Biochemist: Which surface of the target does the binder cover? The target is a Nitrosopumilus output domain-containing protein from an uncultured archaeon, possibly just one domain of it, and the binder is a 94-residue minibinder.

Target sequence: MLPDINKVKKALVSLALEESLLEIGGSKLLHDVFRILYEKFQSYLPDCYDHPEYLRGVFSELDSGTADVFLESINEKLEEFAYQKPIGEFLLKISKIKCKVI

Starting binder: DILFFFKLFYFLLPFFYILAKKLGGDNDELAKDLLFFAKRAIKNAIRLIKRYERAKKEGDKEEEEFFRRLIENKFSFAFDAFSEYFEKKEKKKQ

In silico complex, binder last:
Amino acid sequence: MLPDINKVKKALVSLALEESLLEIGGSKLLHDVFRILYEKFQSYLPDCYDHPEYLRGVFSELDSGTADVFLESINEKLEEFAYQKPIGEFLLKISKIKCKVI
Amino acid sequence: DILFFFKLFYFLLPFFYILAKKLGGDNDELAKDLLFFAKRAIKNAIRLIKRYERAKKEGDKEEEEFFRRLIENKFSFAFDAFSEYFEKKEKKKQ
């Protein structure tokens, strides 16, 4: 069953985050997000799967337009996996985090 | 060349999927996830390798090291995921 292999789902989410950032703002945006995660949470992209709340720090540091595009891109790249409960829950959590200012 | 080895590893991901399916048998959903992961990882790896090569050609040592580490982490992470899957299959056979 899918719940028994978290590393694959973690890799899928990490890939979606990375691809979204590169498409939106190239290596500059990717570096910025890596810096935010490292400085605030001592973490990197895959950890956002287990800790969606880290993306609150990322969303709050991005301008509103970039944060909106980032969330939309994540949803698009993971849409095929949204039927899987852990992925669907991740997408719901980050949407609530983005919507919930502060 | 380090980039050649990274390219070789990312192109071997479908092979790891074939092995998982051959050994897994009745776990089609997990095999489908591994296949989709492998396809996405290959596309992402090509994109990362291109950025790595550009940084190397331009002499941008910081950018080169950044993408080198990112590529290495994906390889290590992918290897761990396949290893964990095969370990679970072995235990279920016991």
């Amino acid at each position: 069953m899918l719940p028994d292999i978290n590393k694959v789902k973690k890799a899928l989410v990490s890939l979606a985050l990375e691809e979204s950032l590169l498409e939106i703002g190239g290596s500059k945006l990717l570096h910025d997000v890596f810096r935010i995660l490292y400085e605030k949470f001592q973490s990197y992209l895959p950890d956002c799967y287990d800790h969606p709340e880290y993306l609150r720090g990322v969303f709050s540091e991005l301008d509103s337009g970039t944060a909106d595009v980032f969330l939309e891109s994540i949803n698009e790249k993971l849409e095929e996996f949204a039927y899987q409960k852990p992925i669907g829950e991740f997408l719901l959590k980050i949407s609530k985090i983005k919507c919930k200012v502060i | 060349d380090i980039l050649f080895f990274f390219k070789l590893f990312y192109f071997l991901l479908p092979f790891f999927y074939i092995l998982a399916k051959k050994l897994g048998g009745d776990n089609d959903e997990l095999a489908k996830d591994l296949l989709f992961f492998a396809k996405r990882a290959i596309k992402n790896a090509i994109r990362l390798i291109k950025r790595y090569e550009r940084a190397k050609k331009e002499g941008d040592k910081e950018e080169e090291e950044f993408f080198r580490r990112l590529i290495e982490n994906k390889f290590s992470f992918a290897f761990d995921a396949f290893s964990e899957y095969f370990e679970k299959k072995e235990k279920k056979k016991q």

Structural biologist: The surface in question is mostly helical, with adjoining loops, and mixes hydrophobic and charged side chains. The starting binder has no reliable placement on it. All the structures and binding changes we discuss are computational predictions, not observations.

Biochemist: What does Arg40Glu+Phe77Trp do to the starting binder?

Structural biologist: Computed binding stays about level. The mutations reverse a charge on helix 2 and enlarge an aromatic ring on helix 3, but neither version docks convincingly, so there are no contacts to interpret.

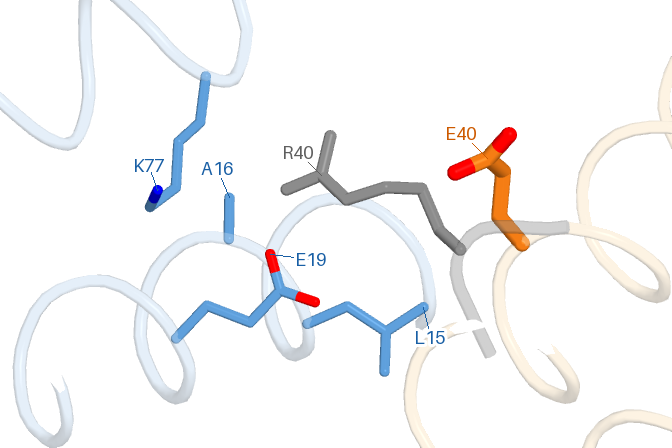
Arg40Glu near target Leu15, Glu19 and Lys77, with the old side chain gray, the new one orange and target residues blue. These views use one predicted model apiece and draw its polar contacts as dashes; the discussion ignores those that don't recur across predictions.

Biochemist: And Leu30Gln+Arg51Thr?

Structural biologist: That is a poorer predicted binder than the start. Helix 2 trades a hydrophobic side chain and a positive one for neutral polar groups. With the placement still uncertain, the cause is unclear.

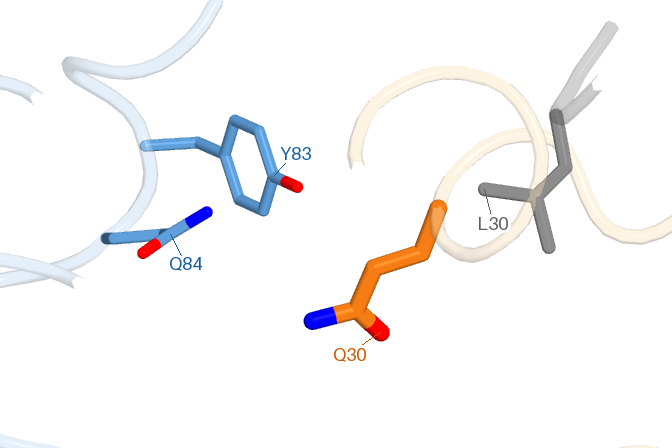
Leu30Gln near target Tyr83 and Gln84, with the old binder laid onto the new pose.

Biochemist: What about Arg47Lys+Leu48His?

Structural biologist: Expected affinity is essentially unchanged. One helix 2 position keeps its charge and its neighbor becomes more polar, without producing a trustworthy pose. We stay with the start.

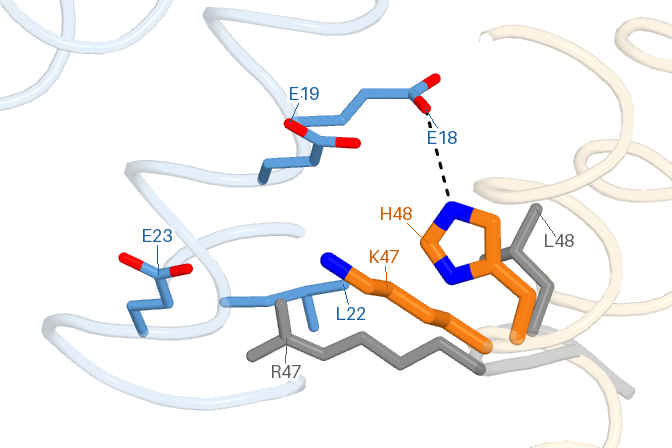
Arg47Lys+Leu48His with target Glu18, Glu19, Leu22 and Glu23.

Biochemist: How does Arg51Lys fare?

Structural biologist: It is about as good a predicted binder as the start, and is not kept. Lysine preserves the positive charge and only grazes target Leu22.

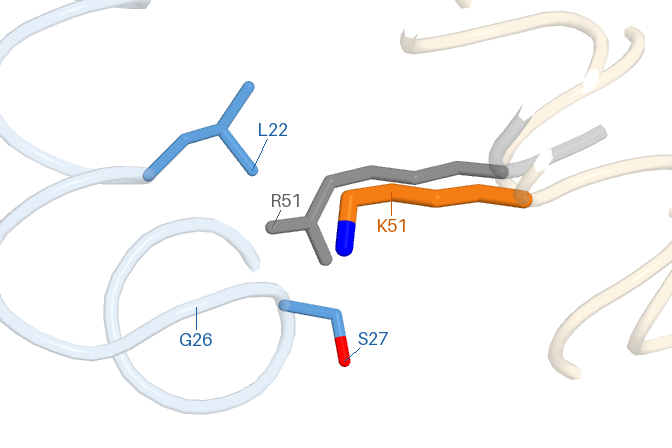
Arg51Lys with target Leu22, Gly26 and Ser27.

Biochemist: What happens with Asn44His?

Structural biologist: Computed binding goes up sharply. Where the starting binder had no settled position, His44 on helix 2 now lies against target Leu15, Glu18, Glu19 and Leu22, and hydrogen-bonds to Glu18. Histidine offers both a flat ring and polar nitrogens, which probably suits a patch where leucines meet glutamates. This becomes the best design so far.

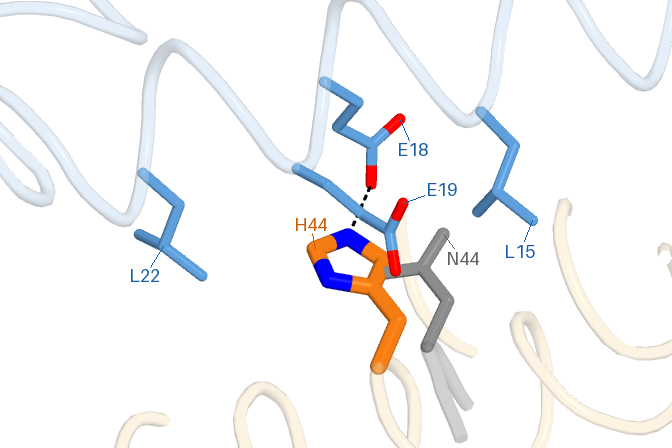
Asn44His with target Leu15, Glu18, Glu19 and Leu22.

Biochemist: With His44 in place, what does Glu29Thr do?

Structural biologist: Predicted stability hardly moves. Glu29 on helix 2 hydrogen-bonds to target Gln84, whereas the shorter threonine just brushes target Tyr83. That bond seems to contribute little in this design. The binder keeps Glu29.

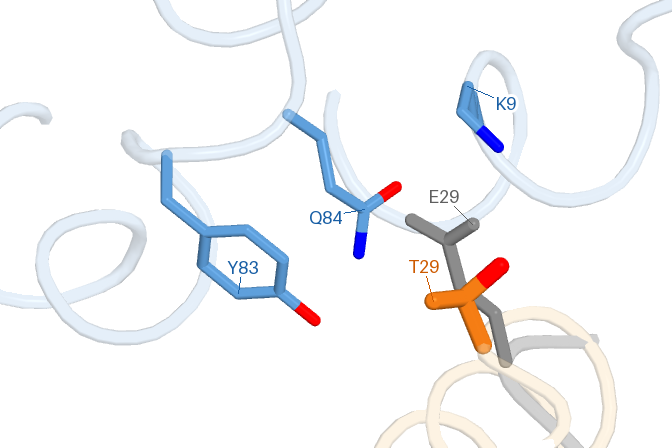
Glu29Thr with target Lys9, Tyr83 and Gln84.

Biochemist: And Phe66Gln+Lys74Asn, on helix 3?

Structural biologist: The pair is expected to reduce affinity. Binder Phe66 rests against target Leu30, His31 and Phe34, while glutamine reaches only His31, though it adds a hydrogen bond there. Binder Lys74's salt bridge to target Glu18 becomes a hydrogen bond from asparagine, and binder Glu63 loses its bond to His31. Any of these losses could matter.

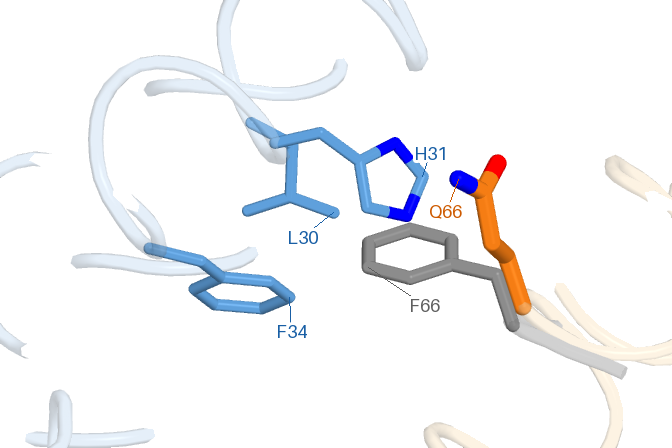
Phe66Gln with target Leu30, His31 and Phe34.

Biochemist: What comes of Arg40Gln+Lys91Tyr?

Structural biologist: Computed binding goes down. Binder Arg40 makes a salt bridge with target Glu19 and, despite the like charge, lies along target Lys77 and hydrogen-bonds to its backbone. Glutamine only skims target Leu15. Binder position 91 has no lasting contact either way, so losing the arginine is the likelier cause, though it is not isolated.

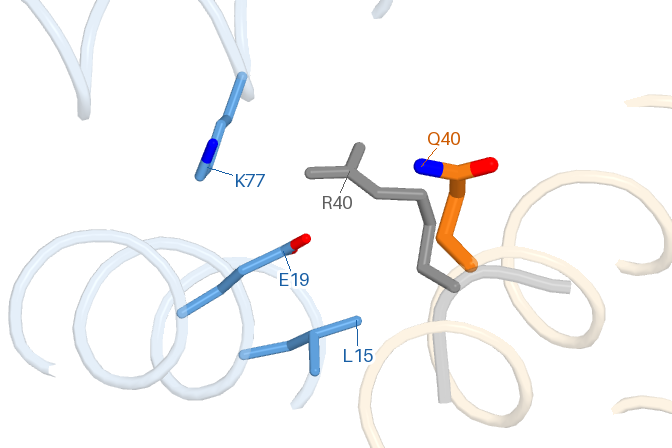
Arg40Gln with target Leu15, Glu19 and Lys77.

Biochemist: How about Lys88Tyr+Lys89Ala?

Structural biologist: Together they are predicted to stabilize the complex. Near the end of helix 3, Lys88 scarcely reaches target Pro3, but tyrosine settles against both Leu2 and Pro3 in the target's N-terminal loop. Aromatic rings often pack well on proline, a plausible explanation. Binder position 89 stays off the target, although alanine might help the helix form. Both mutations join His44 in the best design so far.

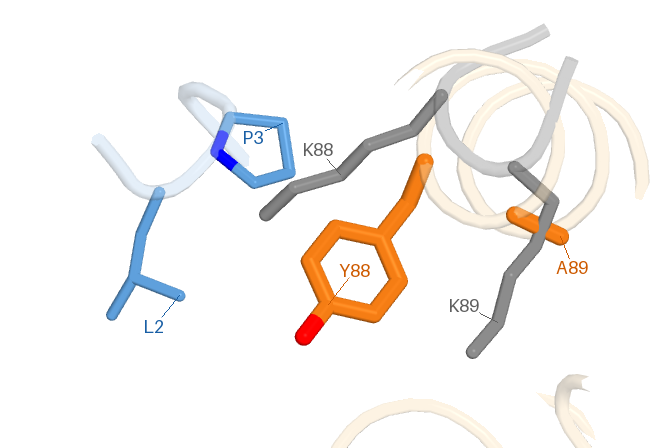
Lys88Tyr+Lys89Ala with target Leu2 and Pro3, the old binder laid onto the new pose.

Biochemist: What does Glu63Ala do to that design?

Structural biologist: It makes a much poorer predicted binder. Glu63 on helix 3 hydrogen-bonds to target Ser27 and His31, and alanine holds neither. Packing also disappears between binder Asp33 and target Phe81, and between binder Lys74 and target Leu15. The glutamate may anchor this end of the interface.

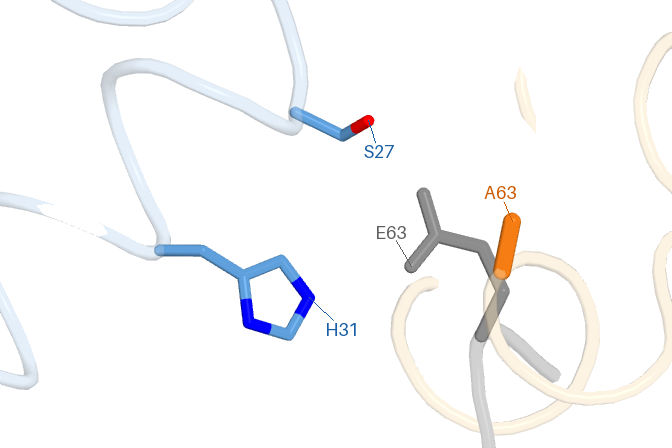
Glu63Ala with target Ser27 and His31.

Biochemist: And Arg51Glu?

Structural biologist: It is predicted to destabilize the complex. Arginine lies against target Leu22, which glutamate hardly reaches. Binder Lys74 comes off target Leu15, and new contacts from binder Glu84 to the target Lys7 backbone and binder Tyr88 to target Ile5 apparently do not compensate. Since lysine was tolerated earlier, a long positive side chain may suit this acidic neighborhood.

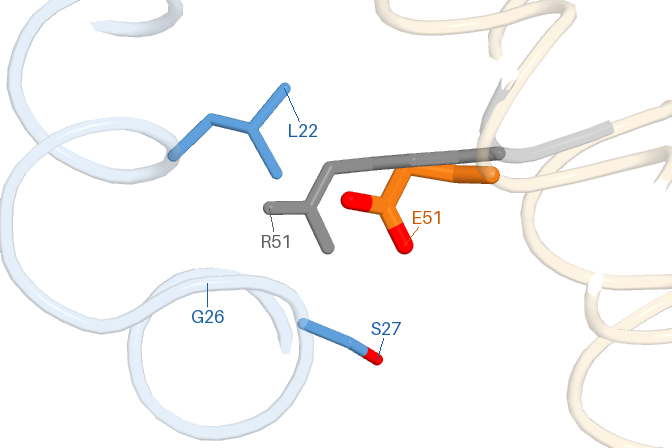
Arg51Glu with target Leu22, Gly26 and Ser27.

Biochemist: What is the result of Phe5Thr+Ala81Leu?

Structural biologist: This pair is expected to enhance affinity greatly. On helix 3, Ala81 only grazes target Val8, whereas leucine packs against target Lys7, whose long side chain offers hydrocarbon surface. Binder Glu29 gains a salt bridge to target Lys9 and packing on Gln84, and binder Asp33 meets target Val8. Binder Phe37 and Lys74 lose contact with target Leu12 and Leu15, respectively.

The leucine may reseat the binder, but I cannot credit it alone: position 5 on helix 1 has no steady target contact, yet could act through the fold. Both mutations are carried into the best design so far.

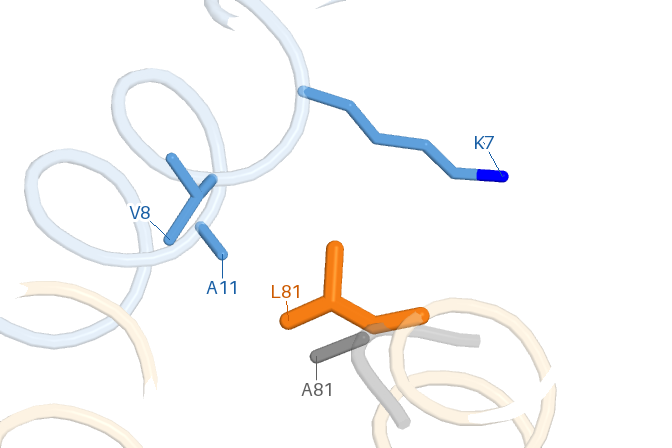
Ala81Leu with target Lys7, Val8 and Ala11, the old binder laid onto the new pose.

Biochemist: From there, what about Leu30Phe+Arg51Lys?

Structural biologist: Computed binding goes down steeply. Binder Leu30 sits against target Pro3 and Val8, and phenylalanine adds Ile5. Lysine keeps arginine's contact with target Leu22. Elsewhere, target Val8 gains binder Leu81 but loses binder Leu34, while binder Glu29 and His44 stop packing on target Gln84 and Leu22, respectively. The larger ring may be displacing its neighbors.

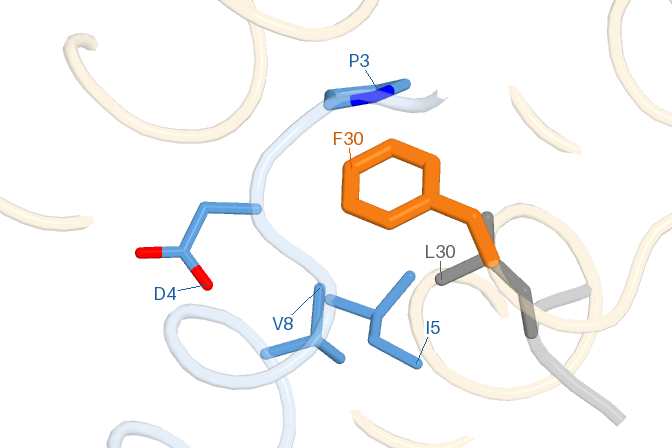
Leu30Phe with target Pro3, Asp4, Ile5 and Val8.

Biochemist: And Leu30Phe alone?

Structural biologist: It too is a far poorer predicted binder, so the ring is enough to do the damage. It again reaches target Ile5, while binder Phe37 gains target Leu12 and binder Glu84 bonds to the target Asp4 backbone. But binder Glu29, Glu84 and Tyr85 lose packing on target Gln84, Lys7 and Pro3, respectively. Extra contact at one position seems to cost fit around it.

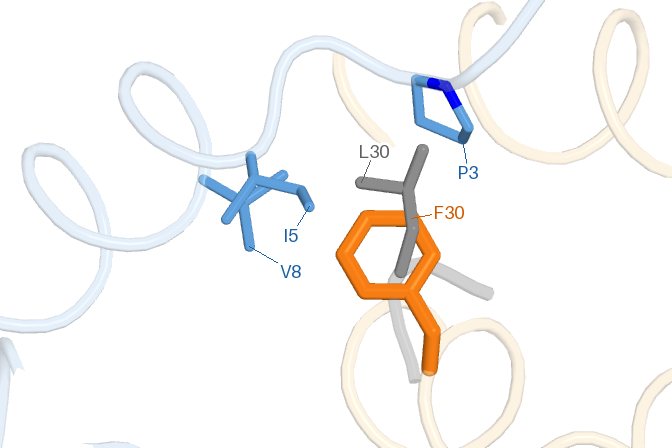
Leu30Phe with target Pro3, Ile5 and Val8.

Biochemist: What does Asp33Arg+Leu81Tyr give?

Structural biologist: It is predicted to destabilize the complex severely, and the binder can no longer be placed reliably. Asp33 on helix 2 had touched target Val8 and Leu12, paired with Lys9 and hydrogen-bonded to Gln84, while binder Leu81 had rested on target Lys7. Arginine could repel Lys9, and tyrosine could be too bulky, but their effects cannot be separated.

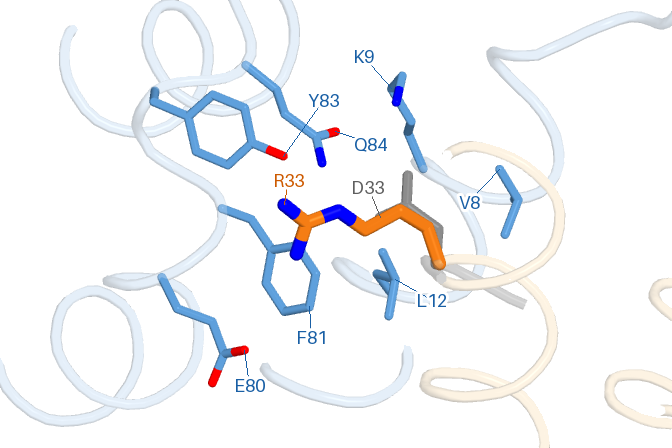
Asp33Arg with target Val8, Lys9, Leu12 and Gln84, the variant laid onto the earlier design's pose.

Biochemist: How does Leu30Phe+Ile42Gln compare?

Structural biologist: Against the best design so far, computed binding goes down. The phenylalanine keeps target Val8 but loses Pro3. Binder Phe37 and Glu84 gain the same contacts as with Leu30Phe alone, while binder His44, Glu84 and Tyr85 each shed some packing. Position 42 on helix 2 stays clear of the target, and the contacts do not explain the milder penalty.

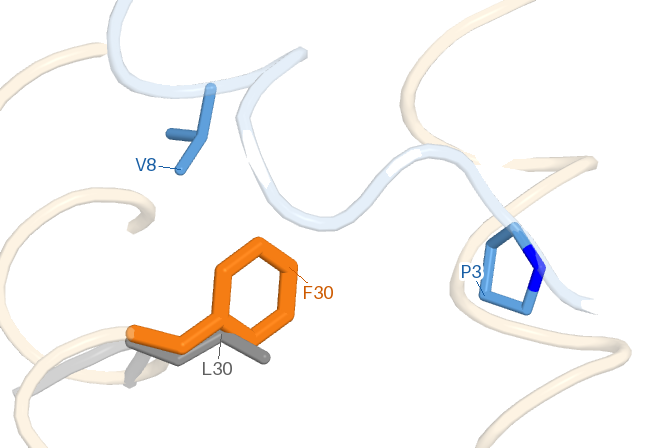
Leu30Phe with target Pro3 and Val8.

Biochemist: And Leu30Phe+Asp33Leu?

Structural biologist: That combination is expected to reduce affinity. The phenylalanine spreads over target Pro3, Asp4, Ile5 and Val8, and the leucine over Ile5, Val8, Lys9, Leu12 and Phe81. Yet target Lys9 loses its salt bridges to both binder Asp33 and Glu29. Broader packing probably cannot repay that, even with Glu29 now hydrogen-bonding to target Gln84.

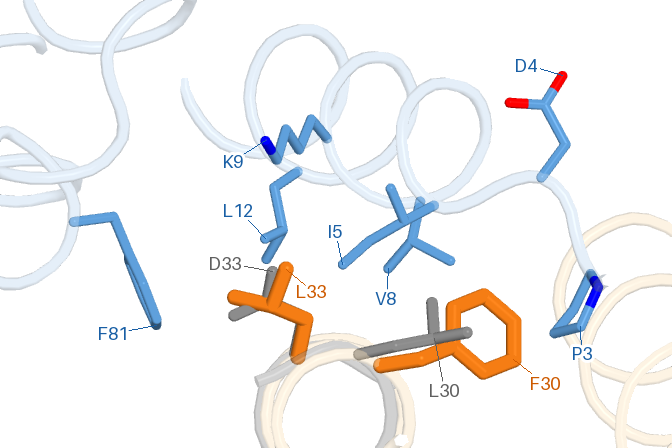
Leu30Phe+Asp33Leu with target Pro3, Ile5, Val8, Lys9, Leu12 and Phe81.

Biochemist: What about Asp33Leu by itself?

Structural biologist: Computed binding goes down a long way. Leucine touches target Ile5, Phe81 and Gln84 but cannot supply aspartate's salt bridge or hydrogen bond. Binder Tyr85 also loses its bonds to the backbone of target Asp4 and Val8. This suggests the small acidic side chain matters. Leu30Phe and Asp33Leu each cost more alone than together, so their effects do not simply add.

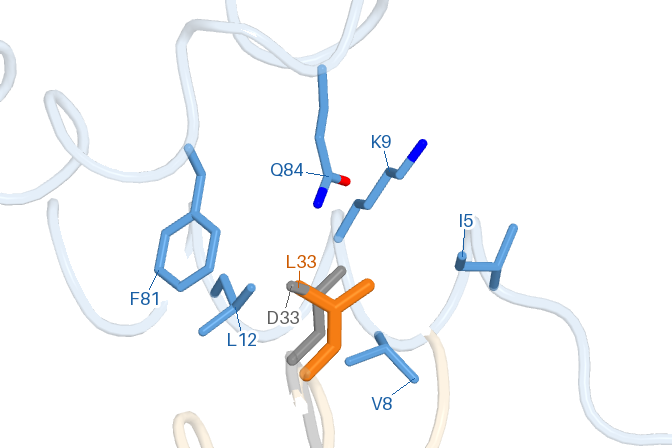
Asp33Leu with target Ile5, Val8, Lys9, Leu12, Phe81 and Gln84.

Biochemist: What does Phe37Tyr do?

Structural biologist: It yields a poorer predicted binder. Phe37 on helix 2 covers target Ala11 and Leu15. Tyrosine adds Leu12, but binder Glu84 and Tyr85 lose packing on target Lys7 and Asp4, respectively. Its hydroxyl may be unwelcome on so hydrophobic a patch.

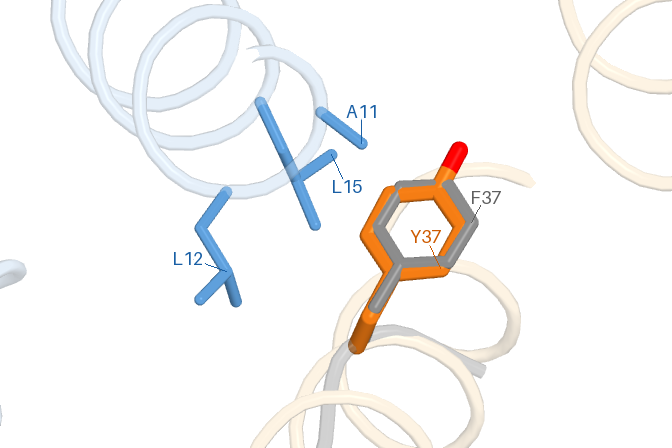
Phe37Tyr with target Ala11, Leu12 and Leu15.

Biochemist: Which design is best overall?

Structural biologist: The one carrying Phe5Thr+Asn44His+Ala81Leu+Lys88Tyr+Lys89Ala. It is a far better predicted binder than the start, with a confidently modelled interface along helices 2 and 3.

Its sequence: DILFTFKLFYFLLPFFYILAKKLGGDNDELAKDLLFFAKRAIKHAIRLIKRYERAKKEGDKEEEEFFRRLIENKFSFAFDLFSEYFEYAEKKKQ

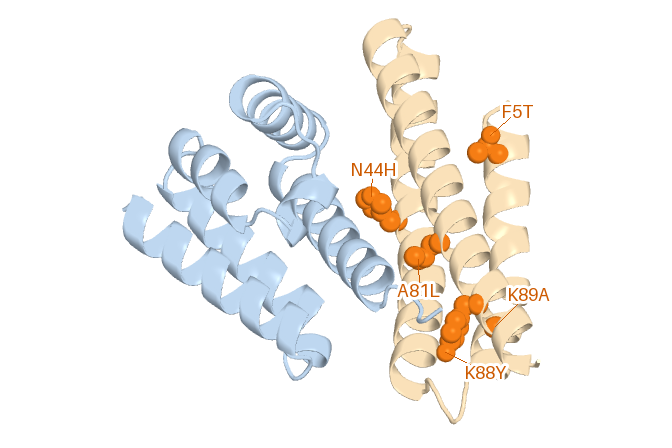
The whole final complex, with the target pale blue, the binder pale orange and side chains that differ from the start as orange spheres.

Biochemist: So what does this target want from a binder?

Structural biologist: On helix 2, the predictions favor histidine at 44 against target Glu18 and its neighboring leucines, aspartate at 33 facing target Lys9, leucine at 30 and phenylalanine at 37 on hydrophobic surface, and long positive side chains at 51 and probably 40.

On helix 3, they favor glutamate at 63 for target Ser27 and His31. Paired mutations also suggest an aromatic ring at 66, lysine at 74 for target Glu18, leucine at 81 along target Lys7, and tyrosine at 88 on the target's N-terminal loop.

They disfavor a bulky ring at 30, a hydroxyl on the ring at 37, a negative charge at 51, and removing the acids at 33 or 63. Added packing tends to disappoint in these predictions when it disturbs the polar contacts around it.